Building a minibinder against Methylated-DNA--protein-cysteine methyltransferase, mutant by mutant

The target is Methylated-DNA--protein-cysteine methyltransferase from Lactobacillales, and the binder is a 77-residue minibinder.

Target sequence: MKINVPFGSIWLDADDEGLSAVSFFELANHKTNPFTELAAKELTEYFAGQRTYFTVPLSINRGTQFQRQVWRALSQIPFGETRSYLEIAQAVDSPKAVRAIGQANSKNPFPIIVPCHRVIGKNGKLTGYLGSSEHDGLSIKKFLLKIENVPLDKI

Starting binder, the first parent: LIKVKKNKNQKEMRQEEAEKFIEEQVKKLKEFLKENPDFEMTKEEAREYLKEQGITDEDYLYKFLIALYRAKKRLKQ

Modelled complex:
């Protein structure tokens, strides 16, 4: 399922258990079912400034146990708040694993819904988004933080 | 002050009642599907059904639709 958002297109896929992917690039397979329809509704509301959290069930079928722990910790970051990579490393009881947090963040299968954009570098610097630091990825992260009213002086 | 308390209480009771109703309807829907495995319901039919019960919140519509979808998928396994 494809939806239009202010910065381009978002592609949604689901299995029979829940939403399985959110992508800024076209997916090879992208079902339409009640999970993709709910995700599209919630994302549209989020971009309209009418929603601050997501209820769509997620089907997590990828990642290591550590990566899944990281994505669960990301889901606890409230709308309009940010965390450092160290704070996430501490939340998953791996305070020395800051680089591995960055890797897990870049492999997030559910950007926006699992809020990896709410993790920022030391001193408030934006260091990347979904494995990109200099391209549309960073522009998307900045846009999401602006929607969430994160102070611009932190960016 | 009295308006604020009255409105808050009405929202809380309506939301709690709607959640209980949806849970009960999902349970009944699962039982109904065992006897009627070919039963289908469109999004509009589900919306109208819930509207007749006083539920117009789209979040509950999708909760109901997801429950129907899951129940039908599990019957085919």
């Amino acid at each position: 399922m494809k939806i239009n958002v202010p910065f381009g297109s978002i592609w949604l896929d689901a299995d029979d258990e829940g939403l399985s992917a959110v992508s800024f690039f076209e997916l090879a397979n992208h079902k339409t079912n009640p999970f993709t329809e709910l995700a599209a509704k919630e994302l549209t509301e989020y971009f309209a400034g009418q929603r601050t959290y997501f209820t769509v069930p997620l089907s997590i079928n990828r990642g290591t146990q550590f990566q899944r722990q990281v994505w669960r910790a990301l889901s606890q970051i409230p709308f309009g708040e940010t965390r450092s990579y160290l704070e996430i490393a501490q939340a998953v009881d791996s305070p020395k694993a800051v680089r591995a947090i960055g890797q897990a963040n870049s492999k997030n299968p559910f950007p926006i819904i699992v809020p990896c954009h709410r993790v920022i570098g030391k001193n408030g610097k934006l260091t990347g988004y979904l494995g990109s630091s200099e391209h549309d990825g960073l522009s998307i992260k900045k846009f999401l933080l602006k929607i969430e009213n994160v102070p611009l002086d932190k960016i | 002050l009295i308006k604020v308390k009255k409105n808050k209480n009405q929202k809380e009771m309506r939301q709690e009642e709607a959640e209980k109703f949806i849970e009960e309807q999902v349970k009944k829907l699962k039982e109904f599907l065992k006897e009627n495995p070919d039963f289908e319901m469109t999004k509009e039919e589900a919306r109208e059904y819930l509207k007749e019960q006083g539920i117009t919140d789209e979040d509950y519509l999708y909760k109901f639709l997801i429950a129907l979808y899951r129940a039908k998928k599990r019957l085919k396994q």

Every structure and every effect on binding described here comes from computation, so treat them as reasonable guesses by a model and not as laboratory results.

The first mutant has two changes in helix 3 of the binder: arginine 70 to lysine and lysine 73 to leucine. In the parent, Arg70 hydrogen-bonds to the backbone of the target's Glu17 and lies against its Phe35, while Lys73 rests on the target's Asp16. Predicted binding is far weaker, and the parent is kept. The model can't settle on a placement for this mutant, so there are no new contacts to compare. Lysine keeps the positive charge of arginine but has a smaller polar head group, and leucine has no charge to offer Asp16. Either loss could matter, and this mutant can't separate them.

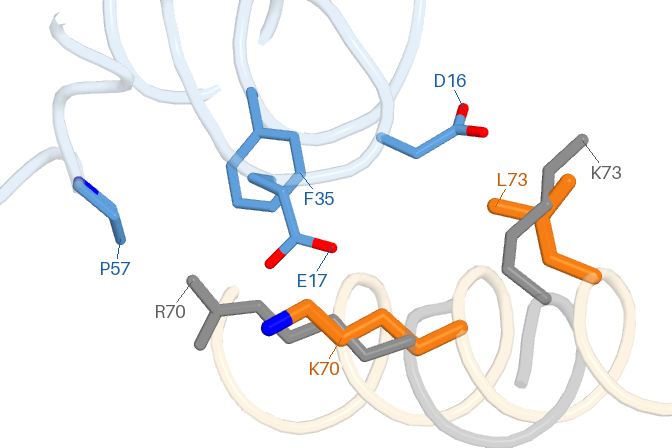
Close-up of arginine 70 to lysine and lysine 73 to leucine, with the old side chains in gray, the new ones in orange and the target's Asp16, Glu17, Phe35 and Pro57 in blue. In every panel, a dashed line is a polar contact in that particular model; the discussion ignores those that don't recur across predictions.

The next mutant changes lysine 43 to histidine in helix 2 and isoleucine 66 to valine in helix 3. Lys43 forms a salt bridge with the target's Glu37, and Ile66 fills a greasy patch made by the target's Pro34, Phe35 and Pro57. This pair ranks far worse than the parent, which stays in place. Again the model offers no trustworthy pose. Histidine is mostly uncharged at neutral pH, so it is probably a poorer partner for Glu37. Valine is only slightly smaller than isoleucine and just as nonpolar, which makes it the milder change on paper, but the two were made together.

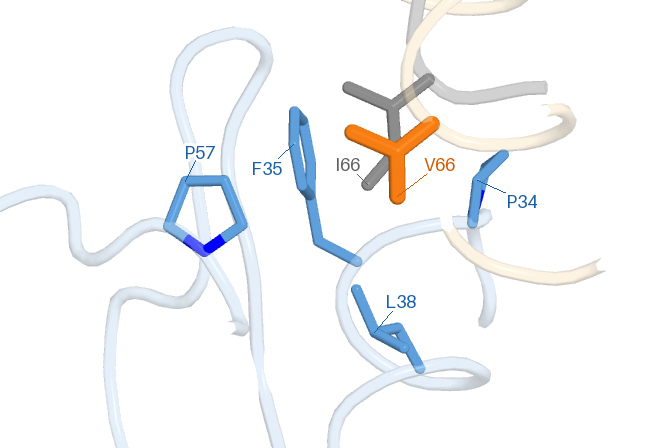
Close-up of isoleucine 66 to valine, with the target's Pro34, Phe35, Leu38 and Pro57.

Now aspartate 59 to leucine, combined with arginine 70 to lysine, both in helix 3. Asp59 makes salt bridges with the target's Lys41 and Arg51, although it also sits near the acidic Glu42. Arg70 has the role already described, at the target's Glu17 and Phe35. The combination is predicted to be severely damaging, so the parent doesn't change. No reliable complex comes out of the model. A likely contributor is that leucine has no charge, which would leave Lys41 and Arg51 without their acidic partner. The lysine at 70 may share the blame.

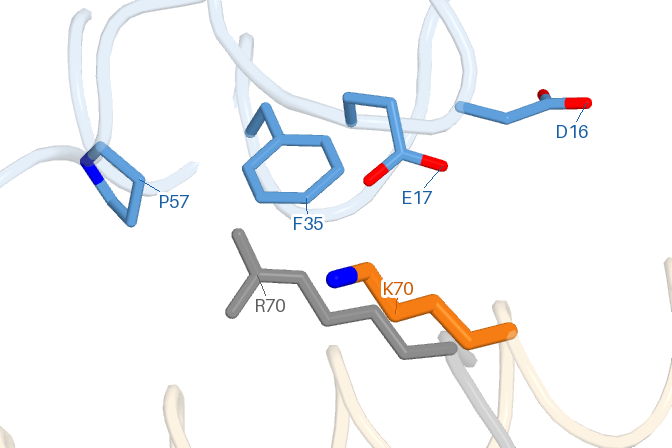
Close-up of arginine 70 to lysine, with the target's Asp16, Glu17, Phe35 and Pro57.

Another double mutant takes lysine 43 to arginine in helix 2 and lysine 73 to proline in helix 3. Lys43 pairs with the target's Glu37, and Lys73 lies on its Asp16. Predicted affinity falls steeply, and the parent remains. The interface can't be described, because the modelled placement isn't dependable. Arginine keeps the positive charge that Glu37 calls for, so proline looks the more suspect of the two: it fits poorly inside a helix and also removes a charge. That is an inference, since neither change was made alone here.

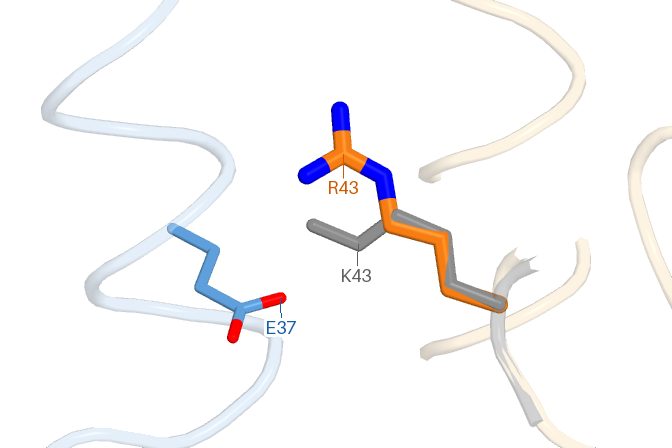
Close-up of lysine 43 to arginine, laid onto the earlier design's pose, with the target's Glu37.

Next come tyrosine 62 to glutamine and arginine 70 to lysine, both in helix 3. Tyr62 lies across the target's Glu37, Leu38 and Lys41, and Arg70 holds Glu17 and Phe35 as before. By the score this mutant is far inferior to the parent, which is kept. Once more there is no pose firm enough to read contacts from. Glutamine is polar and has no aromatic ring, so it probably covers Leu38 and its neighbors less well. The change at 70 clouds that reading.

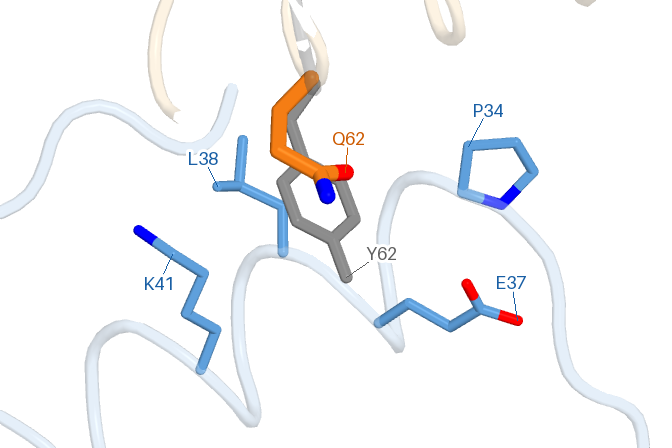
Close-up of tyrosine 62 to glutamine, with the target's Pro34, Glu37, Leu38 and Lys41.

A single change follows: lysine 73 to asparagine, near the end of helix 3. Lys73 touches only the target's Asp16. The change is predicted to be tolerated, with a rank about equal to the parent's, and it isn't carried forward. Asn73 still rests on Asp16 and now hydrogen-bonds to it. Asparagine gives up the positive charge but stays polar, and that may be enough to keep this small contact going.

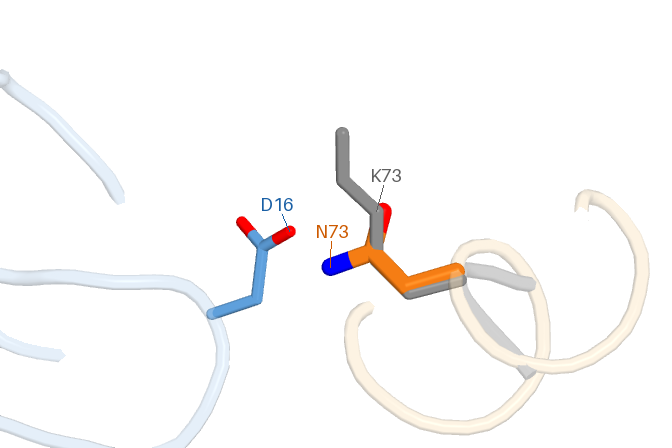
Close-up of lysine 73 to asparagine, with the target's Asp16.

The following mutant pairs isoleucine 2 to lysine, in the loop at the start of the chain, with glutamine 15 to serine in helix 1. Neither old residue has a lasting contact with the target. Predicted binding hardly moves, and the parent stays. The new Lys2 and Ser15 don't reach the target either. The one difference is that the binder's Arg14 now comes near the target's Arg51, a pairing of like charges that would be expected to help nothing. With so little touching, a flat result is unsurprising.

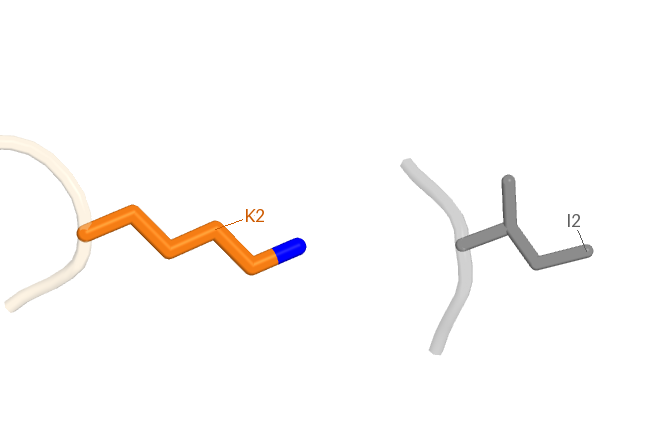
Close-up of isoleucine 2 to lysine, with the old binder laid onto the new pose and no target residue close enough to be drawn.

Here the changes are glutamine 10 to glycine, in the loop before helix 1, and lysine 63 to leucine in helix 3. In the parent, neither side chain has a steady contact with the target. Predicted binding is far stronger, so this mutant becomes the new parent, carrying Gly10 and Leu63. The whole pose shifts. Leu63 comes just within reach of the target's Leu38 and Thr55, Glu12 now lies on Tyr53, and Gln15 on Phe54 and Thr55. Some contacts disappear: the Lys43 salt bridge with Glu37, Glu58 against Lys41, and Tyr62 against Glu37. A nonpolar leucine may suit the neighborhood of Leu38 better than a charged lysine, but the two changes came together and the gain can't be assigned to either.

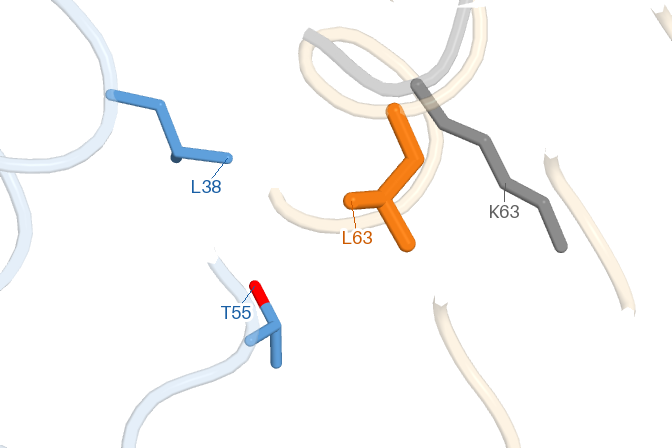
Close-up of lysine 63 to leucine, with the target's Leu38 and Thr55.

From the new parent, alanine 18 to histidine in helix 1 is combined with aspartate 59 to serine in helix 3. Ala18 rests on the target's Thr55. Asp59 has salt bridges with Lys41 and Arg51 and a hydrogen bond to Tyr53, with the acidic Glu42 and Glu45 close by. The mutant ranks far worse, and the parent is kept. His18 still touches Thr55, but Ser59 holds nothing steadily, and Gln15 loses Phe54 and Thr55 as the pose moves. Serine is small and uncharged, so it can't replace the salt bridges, which is probably part of the drop. The bulkier histidine may add to it.

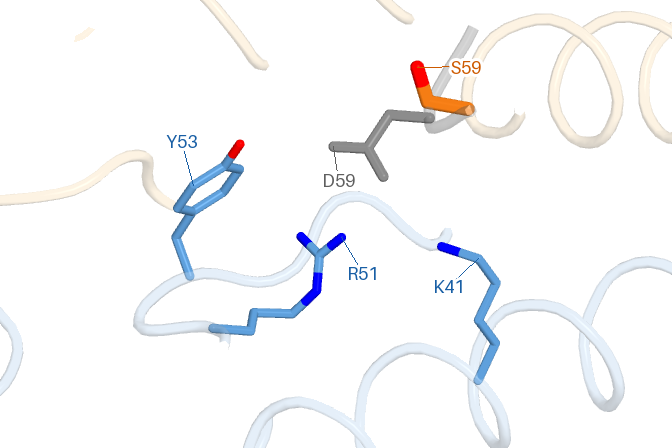
Close-up of aspartate 59 to serine, with the target's Lys41, Arg51 and Tyr53.

Lysine 73 comes up again, this time changed to isoleucine on its own. Lys73 still has only the target's Asp16 to touch. Predicted affinity is essentially unchanged, and the parent stays. Ile73 has no steady contact. Elsewhere, Glu12 gains hydrogen bonds to the backbone of the target's Thr52 and Tyr53, while Gln15 loses Phe54 and Asp59 loses its hydrogen bond to Tyr53. Isoleucine can't answer Asp16's charge, so the level result suggests that this contact adds little, or that the shifts elsewhere make up for it.

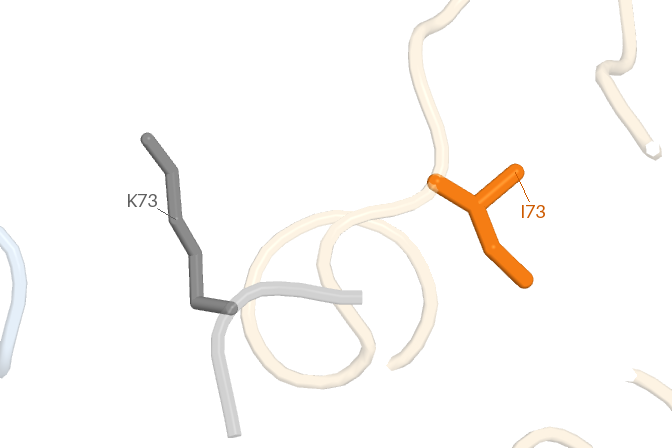
Close-up of lysine 73 to isoleucine, with the old binder laid onto the new pose and no target residue close enough to be drawn.

Two helix 1 positions change next: glutamine 15 to valine and alanine 18 to proline. Gln15 touches the target's Phe54 and Thr55 and hydrogen-bonds to the backbone of Val56, and Ala18 sits on Thr55. The pair is predicted to be tolerated, neither better nor worse to any real degree, and the parent is retained. Val15 keeps Thr55, and its own backbone hydrogen-bonds to Tyr53. Pro18 also keeps Thr55, while Arg14 gains Tyr53 and Glu19 gains Pro57. These new contacts may offset what glutamine's polar side chain was providing.

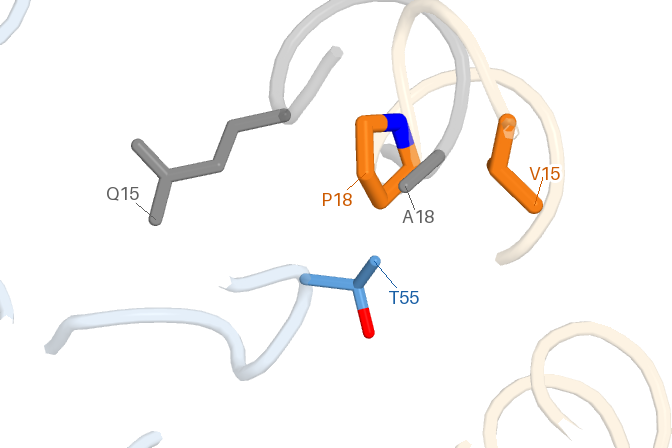
Close-up of glutamine 15 to valine and alanine 18 to proline, with the old binder laid onto the new pose and the target's Thr55.

Phenylalanine 21 to tyrosine, in helix 1, is a single change that adds one hydroxyl group. Phe21 has no lasting contact with the target. The mutant ranks better than the parent and replaces it, so Tyr21 is carried forward along with Gly10 and Leu63. Tyr21 doesn't touch the target either. The pose shifts: Glu12 gains hydrogen bonds to the backbone of Thr52 and Tyr53, while Gln15 loses Phe54, Asp59 loses its hydrogen bond to Tyr53, and Ile66 loses Pro57. The contacts don't clearly explain the gain, because the isoleucine 73 mutant picked up the same Glu12 bonds without ranking any better.

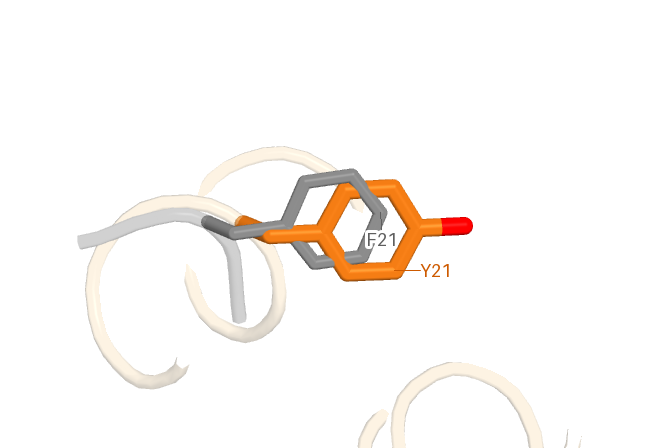
Close-up of phenylalanine 21 to tyrosine, with no target residue close enough to be drawn.

With that parent, glutamine 15 changes to isoleucine alone. Gln15 lies on the target's Thr55 and hydrogen-bonds to the backbone of Val56. The change is predicted to be highly damaging, and the parent stays. Ile15 touches Phe54 and Thr55 and makes a backbone-to-backbone hydrogen bond with Phe54, and Ile66 regains Pro57. Against that, Glu12 loses its hold on Thr52 and its hydrogen bond to the backbone of Tyr53. Losing polar contacts may be part of the cost. It isn't a full account, since valine, also nonpolar, was tolerated at 15 in the earlier parent alongside proline 18.

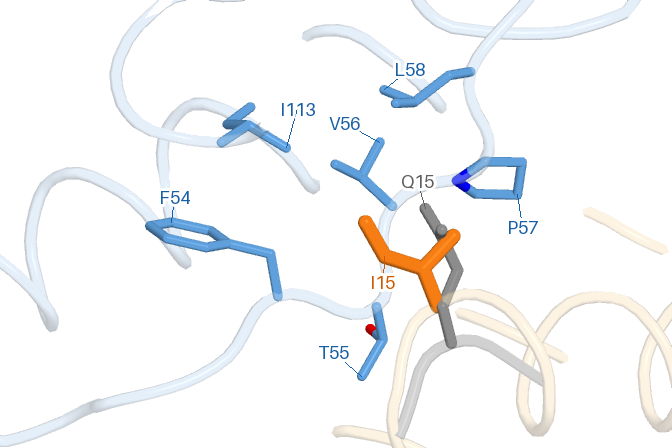
Close-up of glutamine 15 to isoleucine, with the target's Phe54, Thr55, Val56, Pro57, Leu58 and Ile113.

Isoleucine 2 to alanine trims the loop at the start of the chain. In this parent, Ile2 lies against the target's Phe79. Predicted binding stays about level, and the change isn't kept. Ala2 is too small to do the same job and only grazes Gly49. Lysine at this position was also neutral, though paired with serine 15, so the contact with Phe79 is probably worth little.

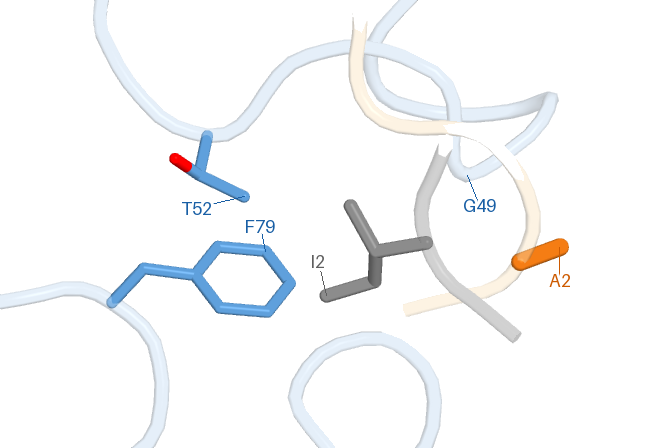
Close-up of isoleucine 2 to alanine, with the target's Gly49, Thr52 and Phe79.

Glutamate 19 to serine, in helix 1, comes with aspartate 59 to tyrosine in helix 3. Glu19 only grazes the target's Pro57, while Asp59 has its salt bridges with Lys41 and Arg51 and sits near Glu45. This mutant is inferior by the score, and the parent holds. Ser19 touches nothing steadily, and Tyr59 lies on Thr55. Glu12 turns to a salt bridge with Arg51, ends up near the acidic Glu42 and Glu45, and loses its contacts with Thr52. Tyrosine brings an aromatic ring but no negative charge, so the lost salt bridges are a likely part of the decline.

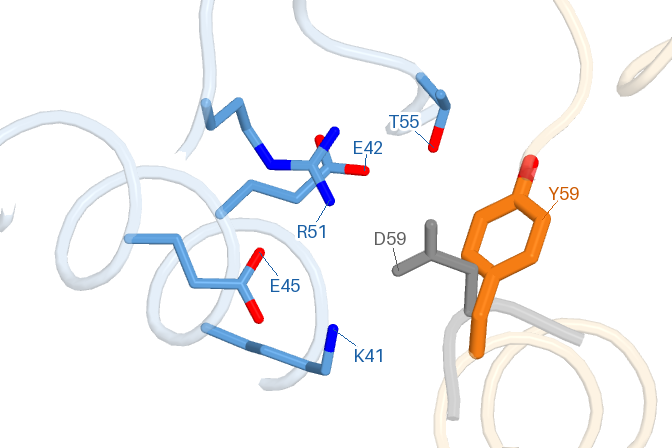
Close-up of aspartate 59 to tyrosine, with the target's Lys41, Glu42, Glu45, Arg51 and Thr55.

In this mutant, glutamate 12, in the loop before helix 1, becomes tyrosine, and isoleucine 22, in helix 1, becomes methionine. Glu12 hydrogen-bonds to the backbone of the target's Thr52 and Tyr53 and to Thr52 itself, and Ile22 rests on Pro57. Predicted affinity drops sharply, and the parent is kept. Tyr12 retains only a packing contact with Tyr53, whereas Met22 still covers Pro57. The pose shifts, and Lys43 loses its salt bridge with Glu37. The missing Glu12 hydrogen bonds are a plausible cause, though methionine was there too.

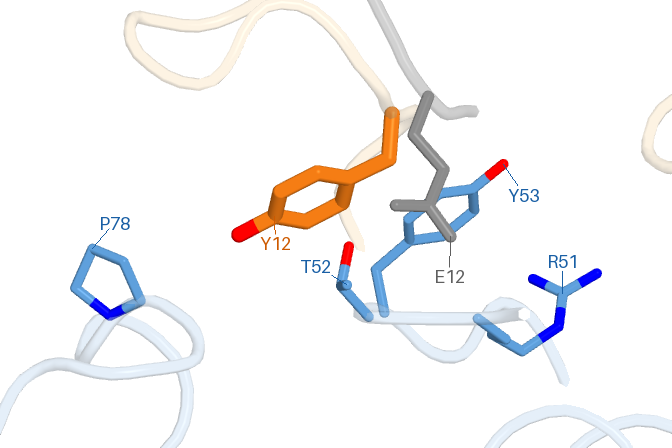
Close-up of glutamate 12 to tyrosine, with the target's Arg51, Thr52, Tyr53 and Pro78.

Lysine 43 to arginine, in helix 2, and isoleucine 66 to valine, in helix 3, now appear together. Lys43 has its salt bridge with the target's Glu37, and Ile66 lies on Pro34, Phe35 and Leu38. The pair is predicted to be advantageous, and this mutant becomes the parent. Arg43 keeps the salt bridge, and Val66 keeps all three of its neighbors. Both changes preserve the character of the old side chain, which explains why the contacts survive but not why the rank improves. Each change had earlier been part of a mutant that ranked far worse, so the partners there, proline 73 and histidine 43, look more suspect, although the parent was different then.

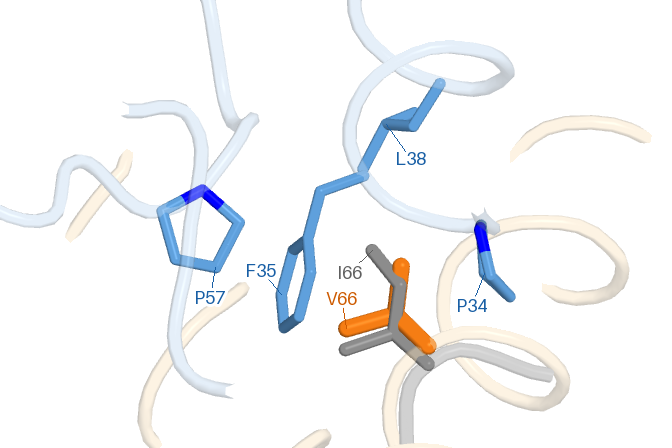
Close-up of isoleucine 66 to valine, with the target's Pro34, Phe35, Leu38 and Pro57.

That mutant is the best design overall. It differs from the starting binder by glycine 10, tyrosine 21, arginine 43, leucine 63 and valine 66, and its predicted binding is far stronger than the start's.

Best design: LIKVKKNKNGKEMRQEEAEKYIEEQVKKLKEFLKENPDFEMTREEAREYLKEQGITDEDYLYLFLVALYRAKKRLKQ

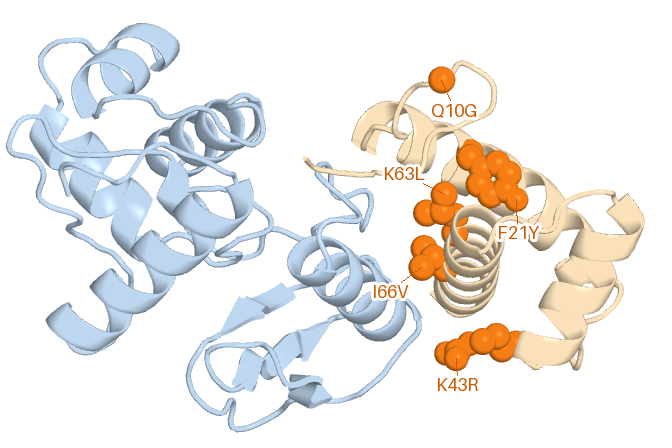
The whole final complex, with the target in pale blue, the binder in pale orange and the side chains that differ from the start as orange spheres.

So what does this target want from a binder? The predictions favor a greasy, partly aromatic face on helix 3, with charges placed around it. Position 66 needs a modest nonpolar side chain against the target's Pro34, Phe35 and Leu38, and valine serves. Tyr62 covers Leu38 and Lys41, and the one mutant that lost its ring did badly, though lysine 70 was there as well. Tyr69 spans Asp16, Asn33, Pro34 and Phe35. It was never changed, so its value is only inferred from its contacts.

The charges should oppose the target's own. Position 59 favors aspartate, facing Lys41 and Arg51: leucine, serine and tyrosine all ranked worse there, each with a second change present. Position 43 favors a positive charge for Glu37, and arginine works in the best design. Position 70 favors arginine, at Glu17 and Phe35. Lysine there ranked far worse every time, but never alone.

Along the target's loop from Arg51 to Pro57, the predictions favor a glutamate at 12 that can hydrogen-bond to Thr52 and Tyr53, and a polar glutamine at 15. Isoleucine at 15 was costly by itself, while valine passed in another setting. Small or nonpolar residues at 18 and 22 suit Thr55 and Pro57.

Positions 2 and 73 look forgiving, since alanine at 2 and asparagine or isoleucine at 73 changed little. Proline at 73 is best avoided. Also avoid uncharged residues at 59, and be wary of adding more acid near Glu42 and Glu45. Finally, glycine 10 with leucine 63, and tyrosine 21, show that changes with little or no direct contact can still shift the predicted pose and its rank, so residues beyond the interface are worth testing too.